Reading a minibinder interface through its side chains

The starting design is a 64-residue minibinder that lays its strands and loops against a septum formation initiator family protein, or possibly one domain of it.

Target: MSSEVTQADIEALGQQLGRVPRGVVAIAARCVCGRPAVVQTAPRLDDGSPFPTTFYLTLPGAVYGCSALEATHYMDELNQRLAEDEQLAAAYAQAHQAYLAEREKLGHVDEIAGISAGGMPTRVKCLHALVGHSLAAGAGVNPIGDIAIETMRERGLWDKQVCNCKDGK

Starting design: MTLEEFILKKLNVDSFTLLKASESPFGYPQFRIKSGKKRYFFFQDDRGKLDFDSMDVIESDLPN

Predicted structure:
């Protein structure tokens, strides 16, 4: 699952983010070309600070797609779906538990023990976090991340099967 | 609104002590505060500019 973070990965992350991030323990998902798409970060940083976001989306095309959706009524639509669809809400709560379980493998941090990311288990607050979870865990784990990935493909915002890294990140 | 005003309003408290200010792995502000016997950790899990309404807060029993 995790692979060793290479020097090339570190350089790519610096380009993608405008800084080299702290606390990266693995590359959790990659573009089809091999560049990082999601990093896995430590839940306790070396300065003692907790950090609840375990899977952080770095691929610029995917980041753009998430931001584009967030700039529309899409977030309201997703939150309405959660309020109205009991099966979706139950699956989203399971995604929250799966997120917590993955973070616990890296270490227990009391301050954040019940807090996952992106608004889970009851709200959609950050598509970047939810898409990062879906890309890292694979389809069928985070239903909102999965829905957002499909919506981005349908609207031509980002396609996980297509590399755009040559076109400027 | 100032960060102090935001914290006082968000927690509905009269005062707090800043224990530590830091950055997330990706450069977003994080801070820990104490008010009375309670400790809180403020962080932002979405990206973009600091937006006080979007910051999450968790109560902590642990020392800083």
């Amino acid at each position: 699952m995790s692979s060793e973070v290479t020097q090339a990965d570190i350089e790519a992350l610096g380009q993608q983010l405008g800084r080299v991030p702290r606390g990266v323990v693995a590359i959790a998902a990659r573009c089809v070309c091999g560049r990082p798409a999601v990093v896995q970060t430590a839940p306790r940083l070396d300065d003692g600070s907790p950090f609840p976001t375990t899977f952080y989306l770095t691929l610029p095309g995917a980041v753009y797609g998430c931001s584009a959706l967030e700039a529309t009524h899409y977030m309201d639509e997703l939150n309405q779906r959660l309020a109205e669809d009991e099966q979706l809400a139950a699956a989203y709560a399971q995604a929250h538990q799966a997120y917590l379980a993955e973070r616990e493998k890296l270490g227990h941090v009391d301050e954040i023990a019940g807090i996952s990311a992106g608004g889970m288990p009851t709200r959609v607050k950050c598509l970047h976090a939810l898409v990062g979870h879906s890309l890292a865990a694979g389809a069928g784990v985070n239903p909102i991340g999965d829905i957002a990935i499909e919506t981005m493909r349908e609207r031509g915002l980002w396609d996980k099967q297509v590399c755009n890294c040559k076109d400027g990140k | 609104m100032t960060l102090e005003e935001f914290i006082l309003k968000k927690l509905n408290v009269d005062s707090f002590t800043l224990l530590k200010a830091s950055e997330s792995p990706f450069g977003y502000p994080q801070f820990r505060i104490k008010s009375g016997k309670k400790r809180y950790f403020f962080f932002q899990d979405d990206r973009g500019k600091l937006d006080f309404d979007s910051m999450d807060v968790i109560e902590s029993d642990l020392p800083n």

In one binder loop, Pro25 makes a backbone hydrogen bond with target Arg22, while Phe26 nestles among target Leu17, Pro21, Val39, Thr41, Phe51 and Tyr56. Binder Phe41 and Phe43 rest on target Pro50 and Pro52. Another loop brings binder Arg47 to target His128, and the fourth strand sets Asp56 and Ile58 against target Lys125 and Ile115, respectively.

All structures here are computed, and every effect on binding is judged from those models rather than measured. Each round makes replacements in the incumbent, the best design so far.

Round 1 tries R47F. Binder Arg47 lies against target Tyr56, Val63 and His128 and hydrogen bonds to the Leu57 backbone. It would seem that R47F leaves predicted affinity about where it was, so arginine stays. The ring touches target Tyr56, Leu57 and His128, and that packing may offset the lost hydrogen bond.

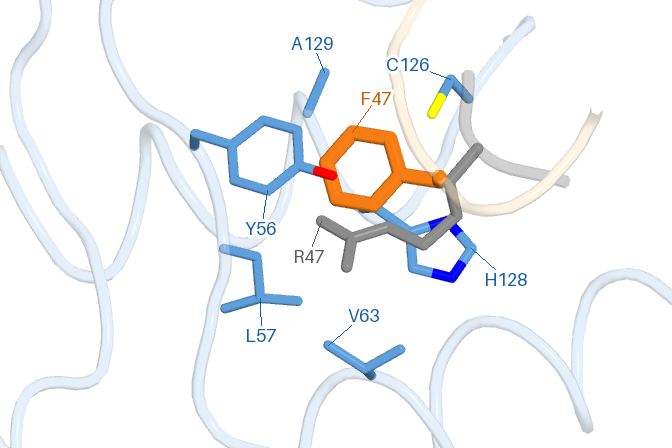
R47F, with the old side chain gray, the new one orange, and target residues including Tyr56, Leu57 and His128 blue. These views use one predicted model apiece and draw its polar contacts as dashes; the text follows the consensus of the predictions, so the two can differ.

Round 2 makes P25K, replacing the binder proline that sits against target Arg22, Leu45 and Phe51. Predicted affinity worsens, and the replacement is dropped. The variant cannot be placed reliably on the target, so its contacts are unknown. Proline restricts the backbone, and a flexible lysine may leave this loop less well shaped.

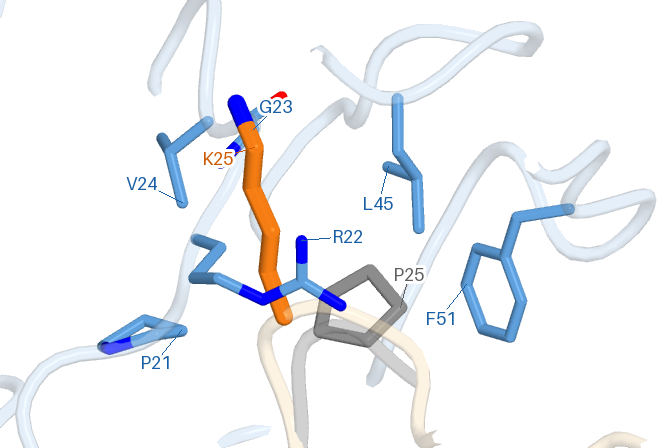
P25K laid onto the earlier design's pose, near target Arg22, Leu45 and Phe51.

Round 3 tests F26H on the binder ring surrounded by target Leu17, Pro21, Val39 and their neighbors. With the incumbent as the baseline, it lowers predicted affinity, and phenylalanine stays. No dependable binding arrangement emerges. Histidine is smaller and more polar, probably a poor match for this largely hydrophobic pocket.

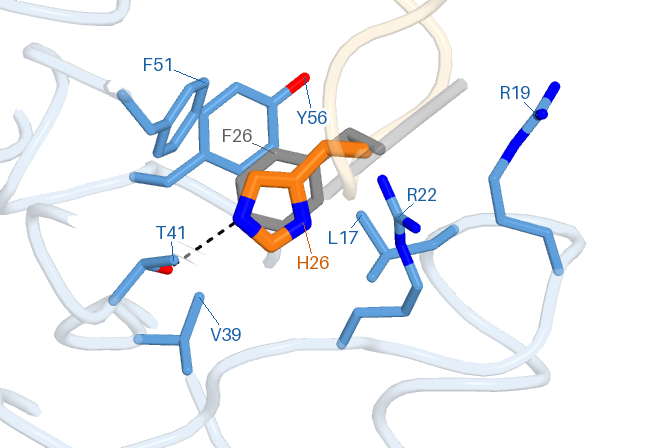
F26H among target Leu17, Val39, Phe51 and Tyr56.

Round 4 combines P25I, G27Y, F41W and I58N. Binder Pro25 meets target Arg22, Leu45 and Phe51, Gly27 grazes target Arg19, Phe41 covers target Pro50, and Ile58 meets target Glu111, Ile112 and Ile115. When these enter the incumbent, modelled binding declines, and none is kept. The binder's placement is uncertain, and no single replacement can be blamed.

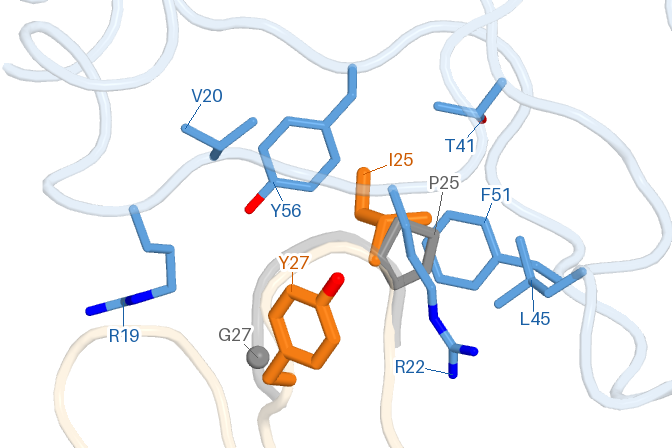
P25I and G27Y near target Arg19, Arg22 and Phe51.

Round 5 brings Q30M, D46N, R47Q and D53E. Binder Gln30 skims target Leu45, Pro50 and Phe51, Asp46 touches target Cys126, Arg47 bonds to the target's Leu57 backbone, and Asp53 has no consistent partner. With these replacements, binding is predicted to be better, and all four are carried forward.

Met30 now rests on target Phe51, a reasonable partner for its nonpolar side chain. Gln47 preserves the backbone bond, Asn46 only brushes the target, and Glu53 stays unengaged. Binder Lys20 also gains contact with target Asp47. Added packing may help, but the credit belongs to the group.

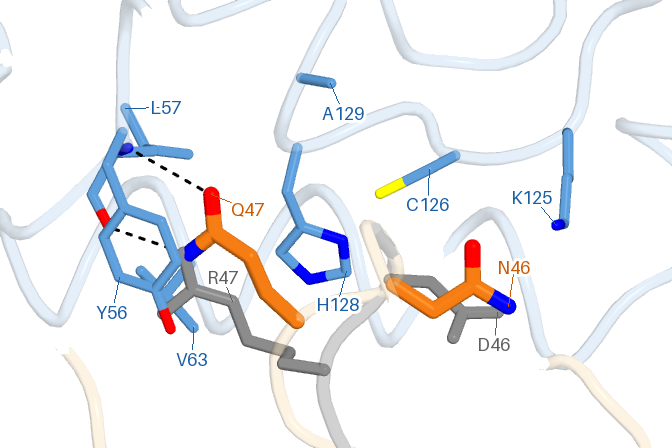
R47Q and D46N beside target Tyr56, Leu57, Cys126 and His128.

Round 6 applies P25M, F26K, G27Y and I58A. Binder Pro25 and Phe26 occupy the patch around target Thr41 and Phe51, Gly27 lies near target Arg19, and Ile58 touches target Glu111 and Ile115. The set would seem to leave predicted affinity far lower, and it is discarded. The model offers no trustworthy pose. Putting a charge in a hydrophobic pocket and trimming isoleucine to alanine could both be costly, though their effects cannot be separated.

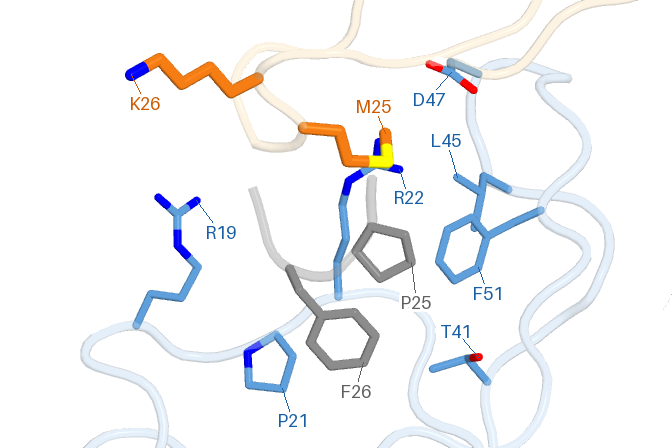
P25M and F26K laid onto the earlier design's pose, near target Pro21, Arg22 and Phe51.

Round 7 makes R32T, Q47K and D56N. Binder Arg32 grazes target Asp47 and Ser49, Gln47 lies on target Tyr56, Leu57 and His128, and Asp56 forms a salt bridge with target Lys125. Computed affinity improves, making this the incumbent.

The loop redistributes its work. Lys47 forms a salt bridge with target Glu70, bonds to the Lys125 backbone and touches Cys126, while binder Asn46 takes over the contacts with target Tyr56 and the Leu57 backbone. Asn56 holds target Lys125 by a hydrogen bond, and Thr32 has no lasting contact. Engaging both sites from one loop plausibly helps, although this round does not isolate the cause.

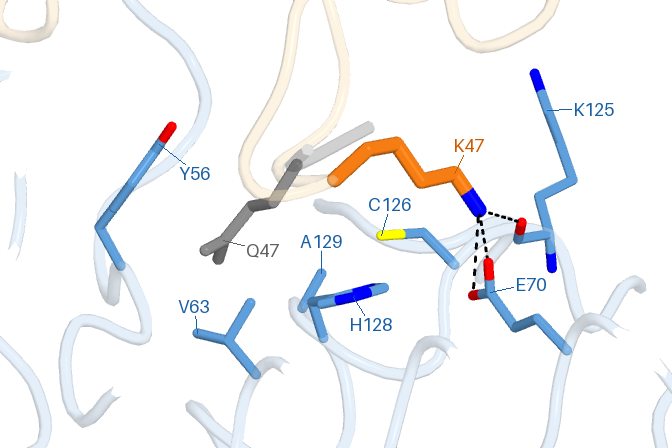
Q47K with target Tyr56, Glu70, Lys125 and Cys126.

Round 8 tries F43Y, adding a hydroxyl to the binder ring on target Pro52. Relative to the incumbent, it raises predicted affinity and is adopted. Tyr43 still rests on that proline. Elsewhere, binder Ser22 trades a hydrogen bond with target Ser49 for one with Arg22. The hydroxyl has no evident partner, so the contacts do not clearly explain the gain.

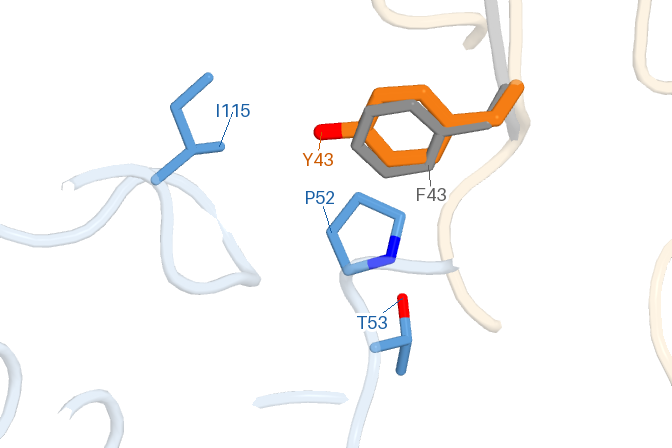
F43Y beside target Pro52, Thr53 and Ile115.

Round 9 tests P25R, where the binder proline touches target Arg22, Thr41, Leu45 and Phe51. When it is introduced, predicted binding declines sharply, and proline stays. Arg25 hydrogen bonds to the backbones of target Arg22, Ala42 and Arg44, but contact with Phe51 disappears, as do the bonds from the binder's backbone at positions 23 and 25 to target Arg22. As with lysine, the likely problem is losing proline's shape, which extra hydrogen bonds do not repay.

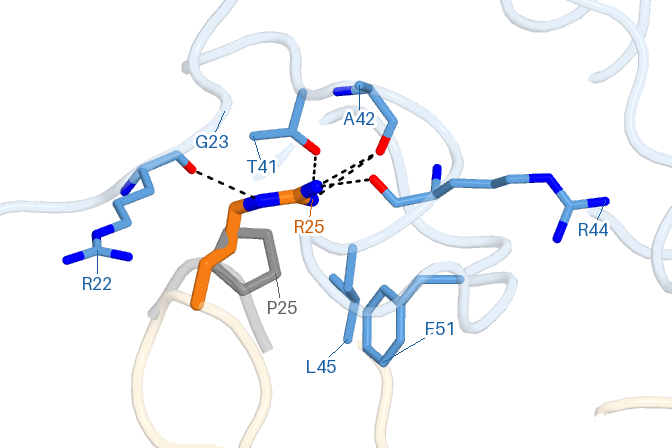
P25R among target Arg22, Ala42, Arg44 and Phe51.

Round 10 reverses a charge with E23K. Binder Glu23 bonds through its backbone to target Arg22. If the replacement is made, binding is expected to be poorer, so it is set aside. Lys23 merely brushes target Leu45, and both it and binder Ser22 lack the earlier bonds to Arg22. A positive charge is probably unwelcome near target Arg19 and Arg22.

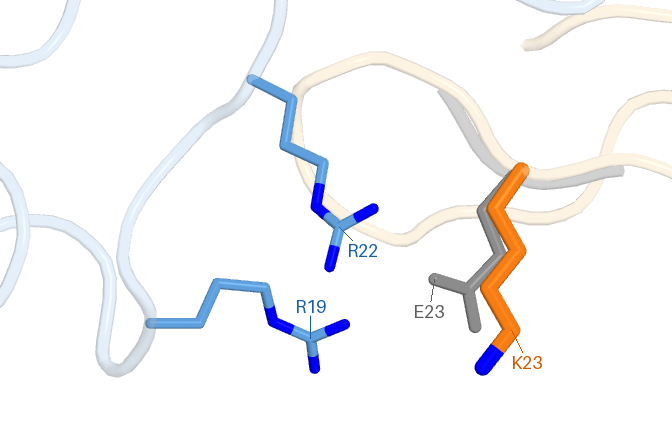
E23K near target Arg19 and Arg22.

Round 11 makes Y43M, replacing the binder ring on target Pro52. It appears to leave modelled affinity far lower, and tyrosine remains. Met43 still reaches the proline, but binder Ser22 loses its bonds to target Arg22 and Asp47, and binder Pro25 parts from target Thr41. Flat aromatic faces pack well against proline, so a ring here may help seat the wider interface.

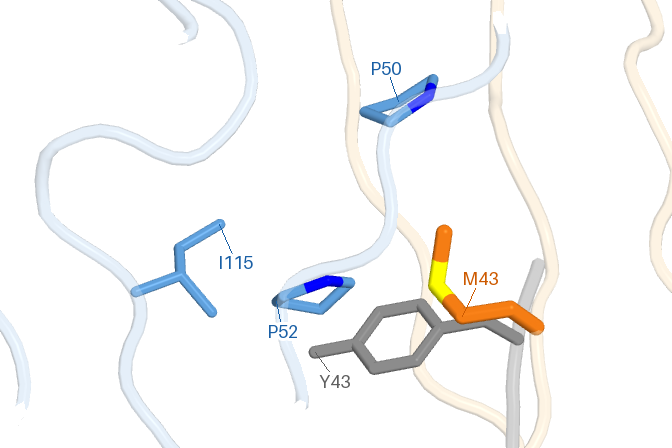
Y43M beside target Pro50, Pro52 and Ile115.

Round 12 combines S22G, F41W, N46H and N56E. Binder Ser22 bonds to target Arg22 and Asp47, Phe41 covers target Pro50, Asn46 engages target Tyr56, Leu57 and His128, and Asn56 bonds to target Lys125. Predicted affinity worsens, and the incumbent stands.

Trp41 spreads onto target Ser49 and Glu111, and Glu56 forms a salt bridge with target Lys125. However, Gly22 loses the serine's bonds, and His46 lacks the backbone bond to target His128. Those losses may outweigh the additions, but the responsible replacement is unknown.

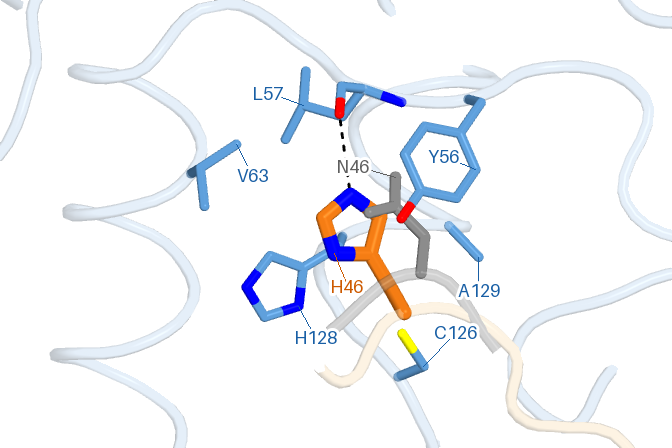
N46H with target Tyr56, Leu57 and His128.

Round 13 tries S24D on a binder serine that touches target Phe51. Against the incumbent, it raises computed affinity and is kept. Asp24 retains that contact, while salt bridges appear from binder Lys20 to target Asp47 and from binder Asp45 to target Lys125. Binder Met30 also reaches target Leu45, although Ser22 lets go of target Arg22 and Phe26 of target Phe51. Negative charge may suit the neighborhood of Arg22, but Asp24 forms no salt bridge itself.

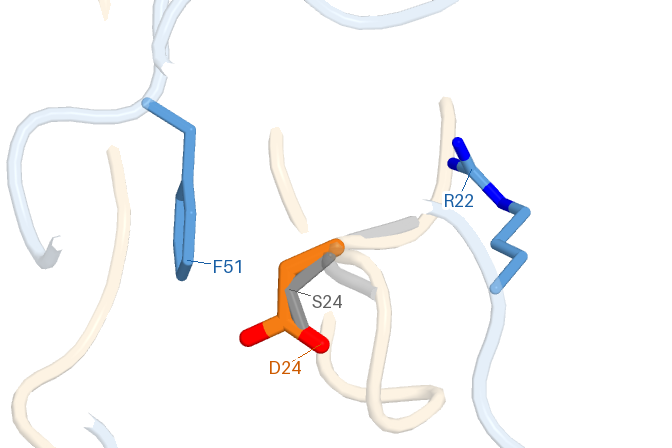
S24D near target Arg22 and Phe51.

Round 14 tests I58T. Binder Ile58 sits among target Pro52, Ile112 and Ile115. When threonine is introduced, predicted binding declines steeply, so isoleucine stays. Thr58 leaves that cluster and only grazes target Asp110. Binder Asp45 and Ser54 also lose their links to target Lys125, and Asn46 its backbone bond to target His128. The smaller, polar side chain probably removes a hydrophobic anchor that steadies this side of the interface.

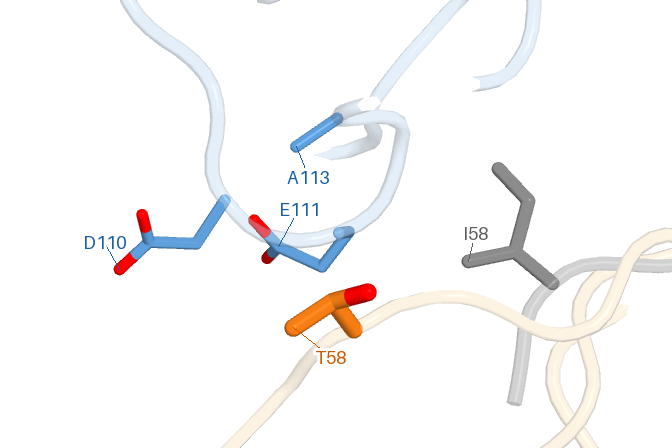
I58T, with the old binder laid onto the new pose, near target Asp110, Glu111 and Ala113.

Round 15 brings L3I, Y28K and Q44Y. Binder Tyr28 now only skims target Tyr56, while Leu3 and Gln44 have no regular target partners. With these made, binding is expected to be comparable, and the incumbent is unchanged. The new side chains are just as peripheral, which may explain the tolerance. The same three polar links lost with I58T vanish here too, suggesting that lost packing mattered more in that round.

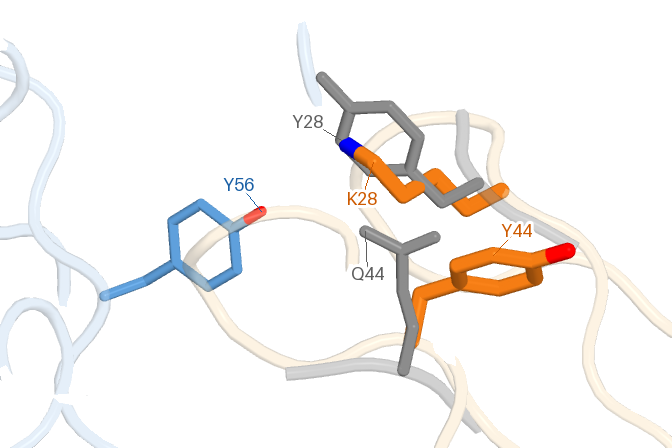
Y28K and Q44Y with target Tyr56.

Round 16 makes K47Q, replacing the binder lysine that engages target Glu70, Lys125 and Cys126. It would seem to leave predicted affinity lower, and lysine is retained. Gln47 rests only on target His128, without the salt bridge or backbone bond, and several polar links elsewhere disappear. Glutamine belonged to a successful group earlier, but with binder Asn46 now holding the target's Leu57 backbone, a charge that reaches Glu70 appears more useful.

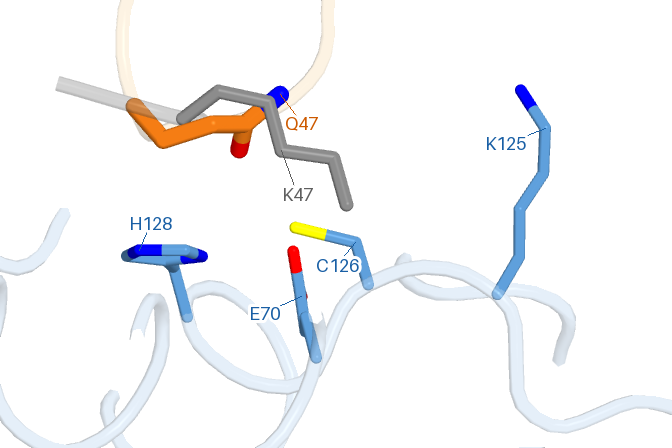
K47Q among target Glu70, Lys125, Cys126 and His128.

Round 17 tries M30L, where binder Met30 lies on target Leu45 and Phe51. Predicted affinity is roughly maintained, and methionine stays. Leu30 keeps the Phe51 contact without reaching Leu45, suggesting that either nonpolar side chain covers enough of this patch.

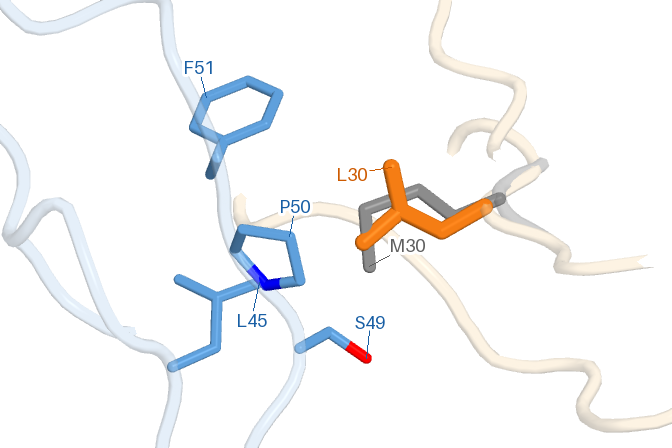
M30L beside target Leu45, Pro50 and Phe51.

The best design overall comes from round 13 and carries S24D, Q30M, R32T, F43Y, D46N, R47K, D53E and D56N. Its interface is confidently modelled, and it is predicted to bind far better than the start.

Final design: MTLEEFILKKLNVDSFTLLKASEDPFGYPMFTIKSGKKRYFFYQDNKGKLDFESMNVIESDLPN

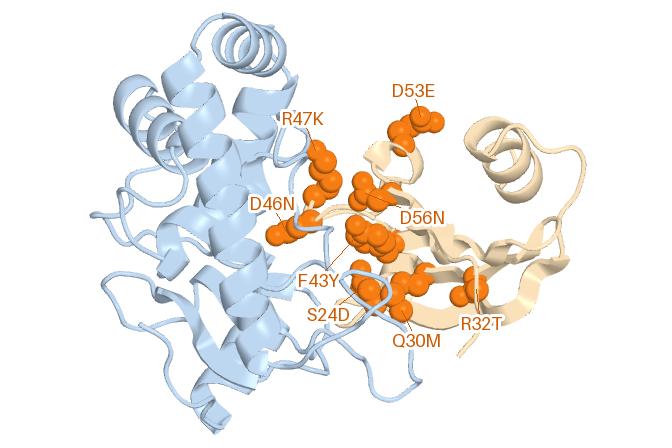
The whole final complex, with the target pale blue, the binder pale orange and side chains that differ from the start as orange spheres.

The predictions favor a binder built around closely fitting hydrophobic contacts: proline at 25 beside target Leu45 and Phe51, phenylalanine at 26 in the pocket lined by target Leu17 and Val39, and isoleucine at 58 against target Ile112 and Ile115. At binder position 43 they favor an aromatic ring over target Pro52, with tyrosine ahead of phenylalanine. Position 30 accepts methionine or leucine.

Around those contacts, the models prefer acidic residues at binder positions 23 and 24, near target Arg22, and lysine at 47 facing target Glu70. Asparagine at 46 supplies a bond to the target's Leu57 backbone, though it was never tested alone. They disfavor positive charge at binder positions 23 and 25, polar replacements at 26 and 58, and losing the ring at 43. New hydrogen bonds are not expected to help when they cost the fit of these central residues.